The target is a helix-turn-helix domain-containing protein from Streptosporangiales.

Target sequence: MKAGLSLAEIQRLPAVVDLVTAGQALGLGRTKTYALARTGDFPCRLIRVGKSYLVPTAELLSLLGLPPAGAPREPCDRPDTSAGPAAKE

Starting minibinder sequence: SNDEAIAALAQQIKNANEVASAILEKVKKAAGKDDLTVEDVEDVLEYMTELLSNVTDERSRRKLRELIRQIRRIKRRLERKLYS

Here is the predicted structure of the unmutated complex.
Amino acid sequence: MKAGLSLAEIQRLPAVVDLVTAGQALGLGRTKTYALARTGDFPCRLIRVGKSYLVPTAELLSLLGLPPAGAPREPCDRPDTSAGPAAKE
Amino acid sequence: SNDEAIAALAQQIKNANEVASAILEKVKKAAGKDDLTVEDVEDVLEYMTELLSNVTDERSRRKLRELIRQIRRIKRRLERKLYS
Repeated sequence: MKAGLSLAEIQRLPAVVDLVTAGQALGLGRTKTYALARTGDFPCRLIRVGKSYLVPTAELLSLLGLPPAGAPREPCDRPDTSAGPAAKE
Repeated sequence: SNDEAIAALAQQIKNANEVASAILEKVKKAAGKDDLTVEDVEDVLEYMTELLSNVTDERSRRKLRELIRQIRRIKRRLERKLYS
């Protein structure tokens, strides 16, 4: 899998993960991850508890563009039956 | 769009109680190490309240309210230590 963790691995993560694991899911190295967190530029919500940062896994899924369960979707394309053509009505 | 809203709600329900439980565990650990401030707990409560506002399943809301109560109890203990 590219960009760190696979889709299946991300969906199997605990409900919150530490900062480094969140960075891995986004394809970031440890150094870049900490730098972004320090400057407030990390792309996911961070919850500070003492000296630790926590990242809800749902935020990671949303950021990576993973669809919520529900609407059937083909892996390659958006379903045309519900949304119509690229013109988007 | 109702199907999309239902799927998003189901995703939030699945994660909300798990997130809250995991956060509570981290809060308890930080409190035991004296690493926790009242500000940290207030920020956690704010996030927990946001989670609760997005959950409509009554069983899940009840559990989330219980977790929030435990965090409030930790906040009160921290506040009492500051006054001691």

All structures and outcomes here are computational predictions, and none has been measured experimentally.

The first candidate carries A7S and E50D, and the modelled interaction is essentially unchanged. In the binder's first helix, A7 rests against target P68, a contact that the more polar serine does not hold. In the second helix, D50 is shorter than glutamate but still forms the salt bridge to target R45. The starting design remains the parent sequence.

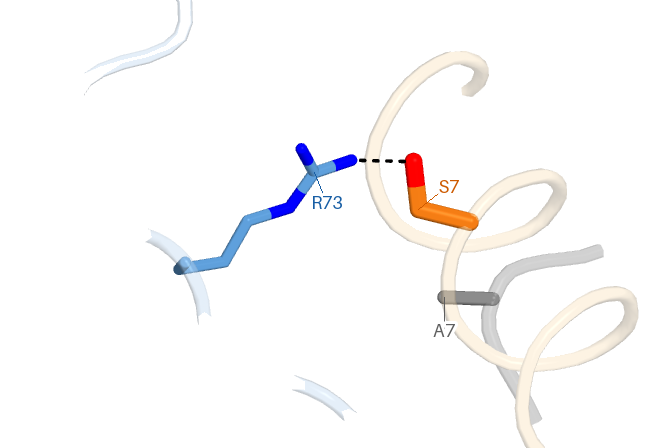
A7S near target R73, with the old binder laid onto the new pose; in close-ups the old side chain is gray, the new one orange and the target's residues blue. The close-ups each come from a single predicted structure, whose polar contacts are dashed; a bond that most other predictions lack is treated as absent in the text.

Replacing I23 with leucine and D40 with glutamine is predicted to strengthen binding. I23, in the first helix, only grazes target V16, I47 and L54, whereas L23 settles against I47 as the pose shifts. In the second helix, Q40 gives up aspartate's salt bridge to target R48, keeps the hydrogen bond to the G50 backbone, and lies along R48, V49 and G50. A closer fit at either position may outweigh the lost charge pair. This becomes the parent sequence, with both replacements carried forward.

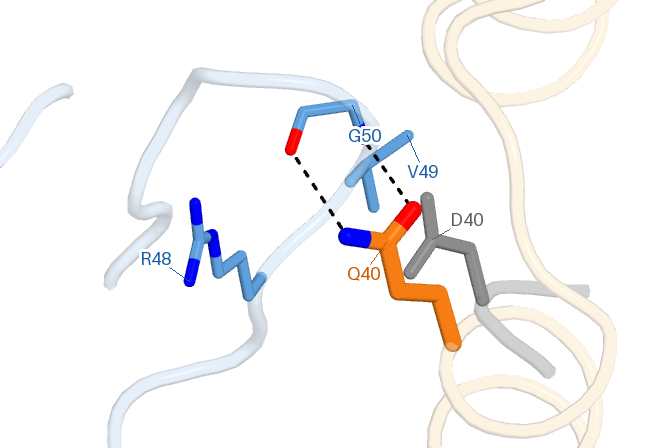
D40Q beside target R48, V49 and G50.

With V27T and L36G, the modelled interaction gets weaker. V27, in the first helix, sits against target V49, which the similarly shaped but polar threonine only brushes. In the binder's loop, L36 lightly touches target V49 and G50, and glycine keeps just the faint G50 contact. Binder D35 gains a hydrogen bond to the target K51 backbone, but that apparently does not make up for less nonpolar cover over V49. Neither replacement is kept.

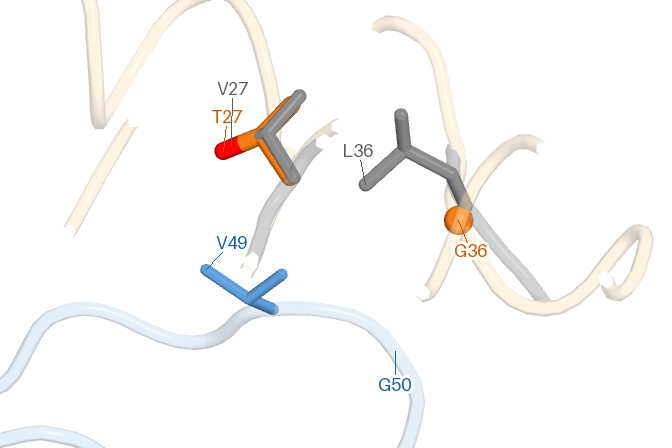
V27T and L36G by target V49 and G50, with the old binder laid onto the new pose.

A candidate with V44W and Y47R is far less likely to bind, by the model, which finds no reliable placement for it. Both positions are in the second helix. In the parent sequence, Y47 lies across target R45, I47 and P56, while V44 just reaches target I47 and V49. Arginine would trade an aromatic ring for a positive charge near R45, and tryptophan may be too large for valine's space. Either could be responsible.

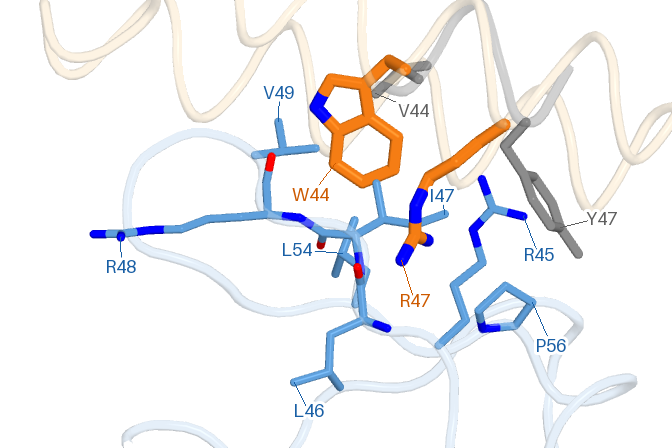
Y47R and V44W laid onto the earlier design's pose, with target R45, I47, V49 and P56 among the residues drawn.

L36K together with E50R is computed to be strongly unfavorable, and the docked position becomes uncertain. Lysine puts a charge on the loop residue that skims target V49 and G50. Arginine reverses the charge that pairs with target R45. Both are plausible costs, but without a dependable structure neither can be singled out.

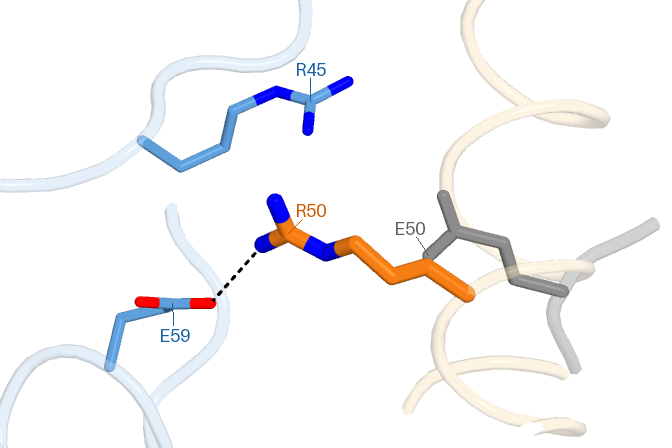
E50R with target R45 and E59.

The pair L36H and Q40D is predicted to weaken binding greatly, leaving no trustworthy complex. Histidine brings a polar ring to the loop near target V49, while aspartate shortens the side chain that runs along target R48 to G50. The starting design docks with D40, so aspartate by itself seems an insufficient explanation; the loop replacement or the combination may matter.

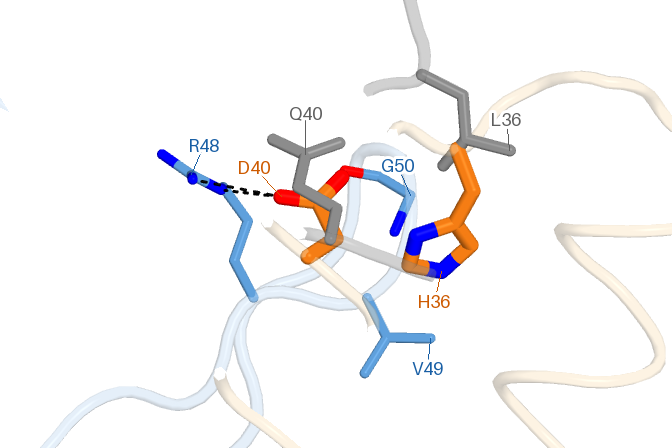
Q40D and L36H near target R48, V49 and G50.

When Q40D is paired with K33N instead, the modelled interaction gets weaker. Position 33, at the end of the first helix, makes no lasting target contact with either side chain. D40 retains the hydrogen bond to the target G50 backbone, but loses glutamine's fit along R48 to G50 and does not recover the original salt bridge. Binder D35 gains a hydrogen bond to the target K51 backbone. The contacts point to position 40 as the likelier cause, although an indirect effect of N33 cannot be excluded.

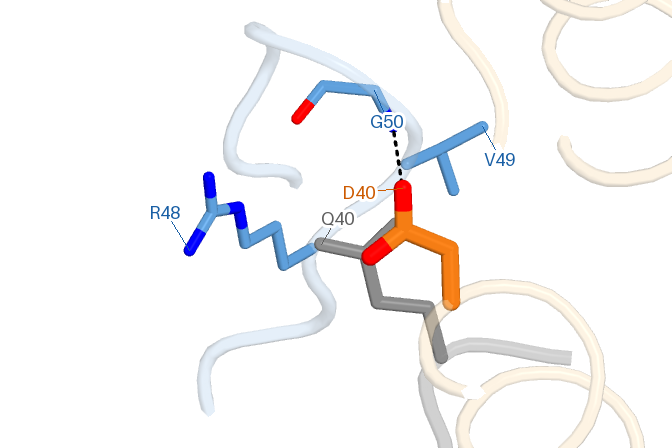
Q40D against target R48, V49 and G50.

Combining N15H, E46L and E50R is computed to be roughly neutral. In the first helix, N15 has no stable partner, while H15 brushes target A15, A58 and L61. In the second, L46 loses glutamate's faint contact with target R45. R50 sits close to the like charge of R45 but finds a salt bridge with target E59. The pose shifts, and binder D35 hydrogen-bonds to the target K51 backbone. The charge reversal can therefore be accommodated, perhaps because the gains offset it. The parent sequence stays as it is.

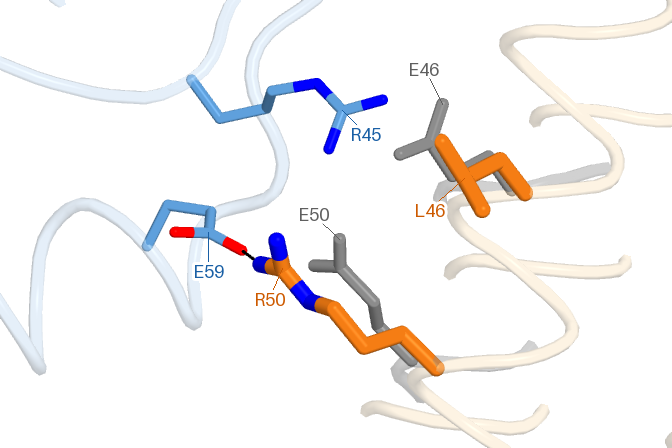
E50R and E46L with target R45 and E59, the old binder laid onto the new pose.

For A22M, D35A and V44D, the predicted loss of binding is large, and the model cannot place the binder with confidence. In the parent sequence, A22 of the first helix meets target V16, and loop residue D35 rests on target G50 and K51. Methionine needs more room, and alanine offers less surface and no charge. D44 would bring a carboxylate next to the nonpolar target residues I47 and V49, a likely penalty, though not one tested separately.

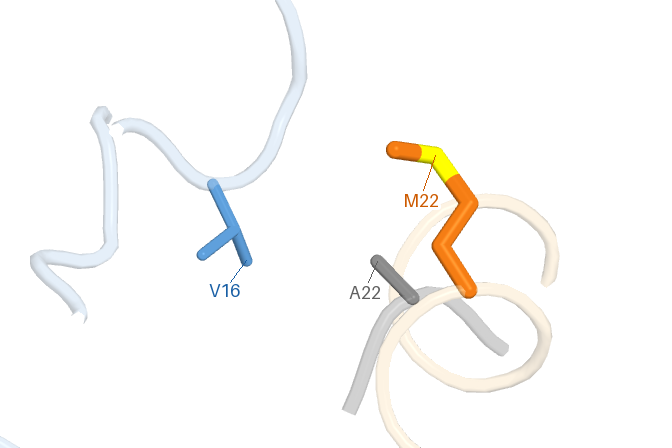
A22M by target V16, with the variant laid onto the earlier design's pose.

Q40E, V44Y and Y47K together make the design much less likely to bind, by the model, and no clear pose emerges. Glutamate keeps the length of Q40 but loses the amide's ability to donate a hydrogen bond near target G50. Tyrosine adds bulk beside target I47 and V49, and lysine removes the ring covering target R45, I47 and P56. This resembles the V44W and Y47R candidate, again without separating the two positions.

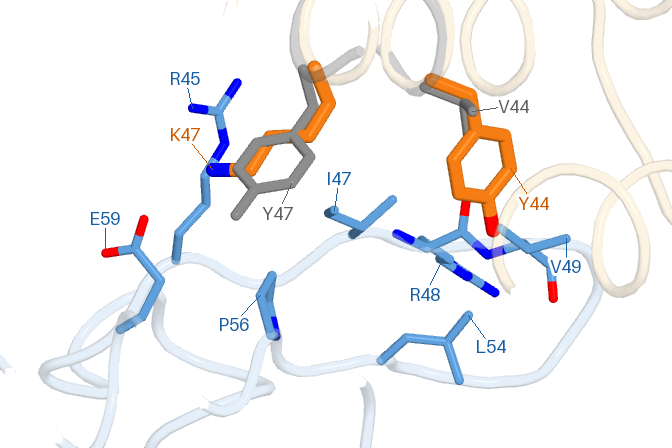
Y47K and V44Y laid onto the earlier design's pose, among target residues including R45, I47, V49 and P56.

A22I with E46G leaves predicted binding about where it is. The larger I22 keeps alanine's contact with target V16 and also reaches target A15, while G46 drops the marginal contact with target R45. The pose shifts, and binder K26 now meets target V49. Position 22 can evidently hold more than alanine, though any benefit may be offset by glycine's tendency to loosen a helix. Neither replacement is carried forward.

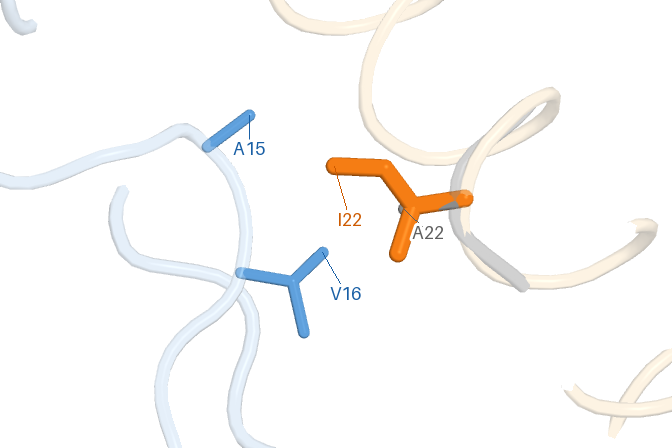
A22I with target A15 and V16, the old binder laid onto the new pose.

The modelled interaction gets far weaker with Q40M, E46Y and Y47D, and the binder has no well-defined position. Methionine lacks the amide suited to hydrogen bonding with the target G50 backbone. Position 46 has already tolerated leucine and glycine, making it a less obvious suspect. D47 might complement target R45, but could hardly cover the nonpolar I47 and P56 as tyrosine does. This suggests that position 47 needs more than a suitable charge.

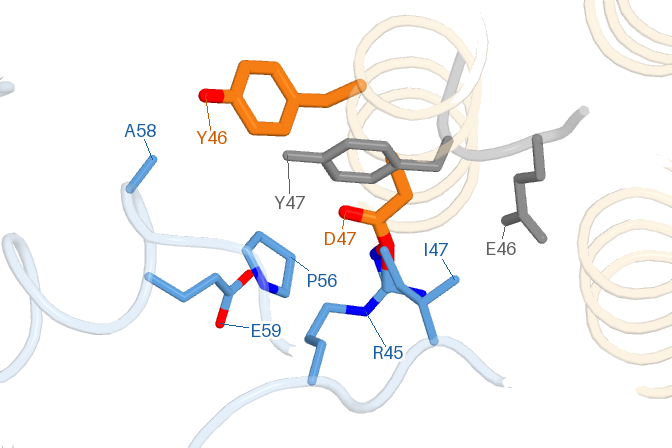
Y47D and E46Y with target R45, I47, P56, A58 and E59.

V19A and L23M produce no clear change in predicted binding. Shrinking V19, in the first helix, preserves its contact with target A15 but loses V16. The longer M23 reaches V16 while still touching target I47, so one side chain may take over what the other gives up. The pose shifts, and binder Q40 no longer lies against target G50. The parent sequence is retained.

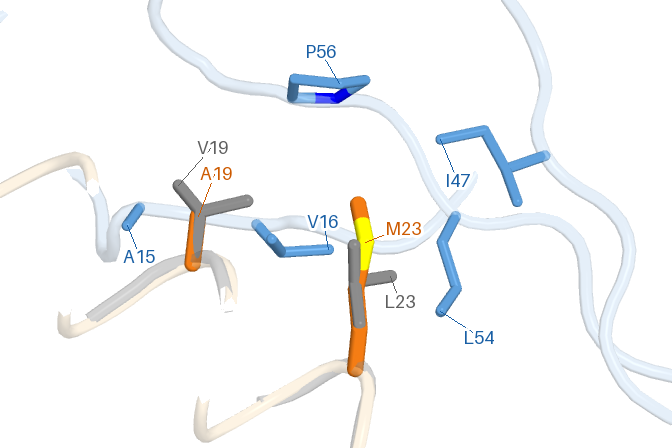
L23M and V19A with target A15, V16, I47, L54 and P56, the old binder laid onto the new pose.

Q11A and N15L are predicted to strengthen binding greatly. The original polar residues, one turn apart in the first helix, make no persistent target contact in the parent sequence. Now A11 fits against target P68 and A71, and L15 against target A15, A58 and P68. Elsewhere, binder A7 gains contact with target P72, V19 with P56, and Y47 with E59. Nonpolar side chains probably suit this alanine- and proline-rich surface, though the share of each replacement is unknown. Both are carried into the new parent sequence.

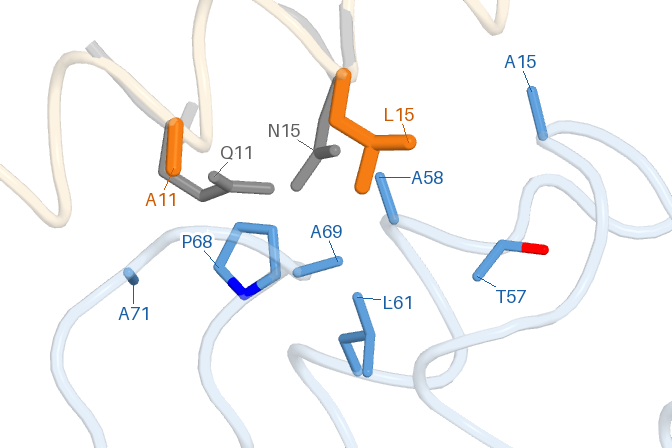
N15L and Q11A with target residues including A15, A58, P68 and A71, the old binder laid onto the new pose.

Introducing A11L, A30K and E50R is computed to be highly unfavorable. L11 loses alanine's contacts with target P68 and A71 and merely skims target Q11. K30, late in the first helix, meets target V49 and G50 more fully than alanine does, while R50 faces target R45 with no compensating salt bridge. In the shifted pose, binder V19, D35 and L36 gain contacts with target V16, G50 and V49, respectively, but A7 leaves target P72 and D35 leaves K51. Excess bulk at position 11 and unrelieved repulsion at 50 are both plausible causes. The candidate is set aside.

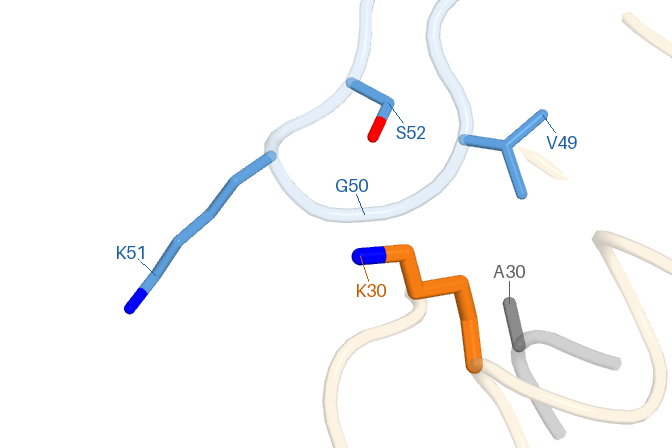
A30K beside target V49, G50, K51 and S52.

With E4P, A7Q and V19T, the modelled interaction gets stronger. P4 and Q7, near the start of the first helix, both touch target P72, as their predecessors do. T19 only grazes target A15, V16 and P56, where valine sits firmly against A15 and P56, and binder L15 loses target P68. These contacts do not explain the improvement. All three replacements are kept.

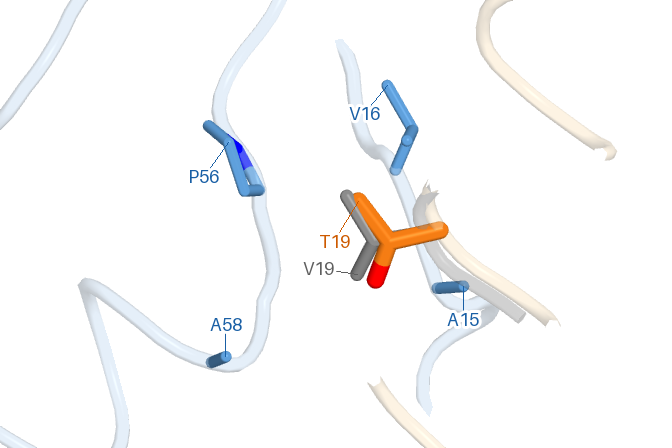
V19T among target A15, V16, P56 and A58.

This candidate is the best overall. It carries E4P, A7Q, Q11A, N15L, V19T, I23L and D40Q, has a confidently modelled interface, and is predicted to bind far better than the starting design.

Final sequence: SNDPAIQALAAQIKLANETASALLEKVKKAAGKDDLTVEQVEDVLEYMTELLSNVTDERSRRKLRELIRQIRRIKRRLERKLYS

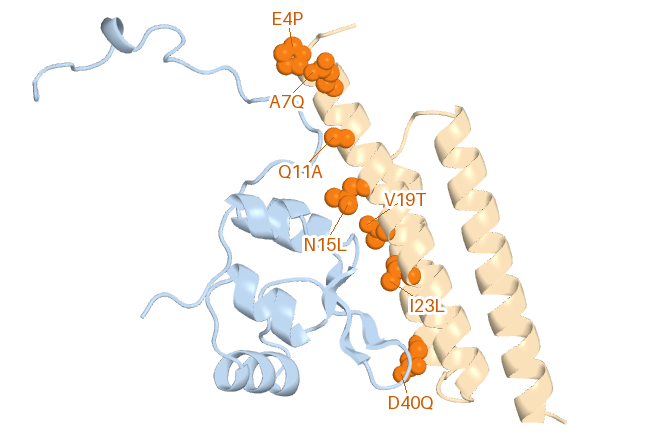
The whole final complex, with the target pale blue, the binder pale orange and the side chains that differ from the start as orange spheres.

For this target, the predictions favor a largely nonpolar face along the binder's first helix. That means a small residue at 11 against target P68 and A71, leucine at 15 against A15 and A58, and hydrophobic side chains at 22, 23 and 27 over V16, I47 and V49. Binder P4 and Q7 extend the interface to target P72, and K26 covers target L54. In the loop and second helix, the predictions favor D35 by target G50 and K51, glutamine at 40 along R48 to G50 with its backbone hydrogen bond, and tyrosine at 47 across R45, I47, P56 and E59. An acidic residue at 50 pairs with target R45, while binder positions 19 and 46 appear more forgiving.

The predictions argue against a charged residue in place of Y47, bulk or charge at 44, added bulk at 11, aspartate at 40, and losing the nonpolar side chains at 27 and 36. Arginine at 50 is tolerated only in the candidate where it also reaches target E59. Because every replacement comes with others, these preferences are inferences from combinations.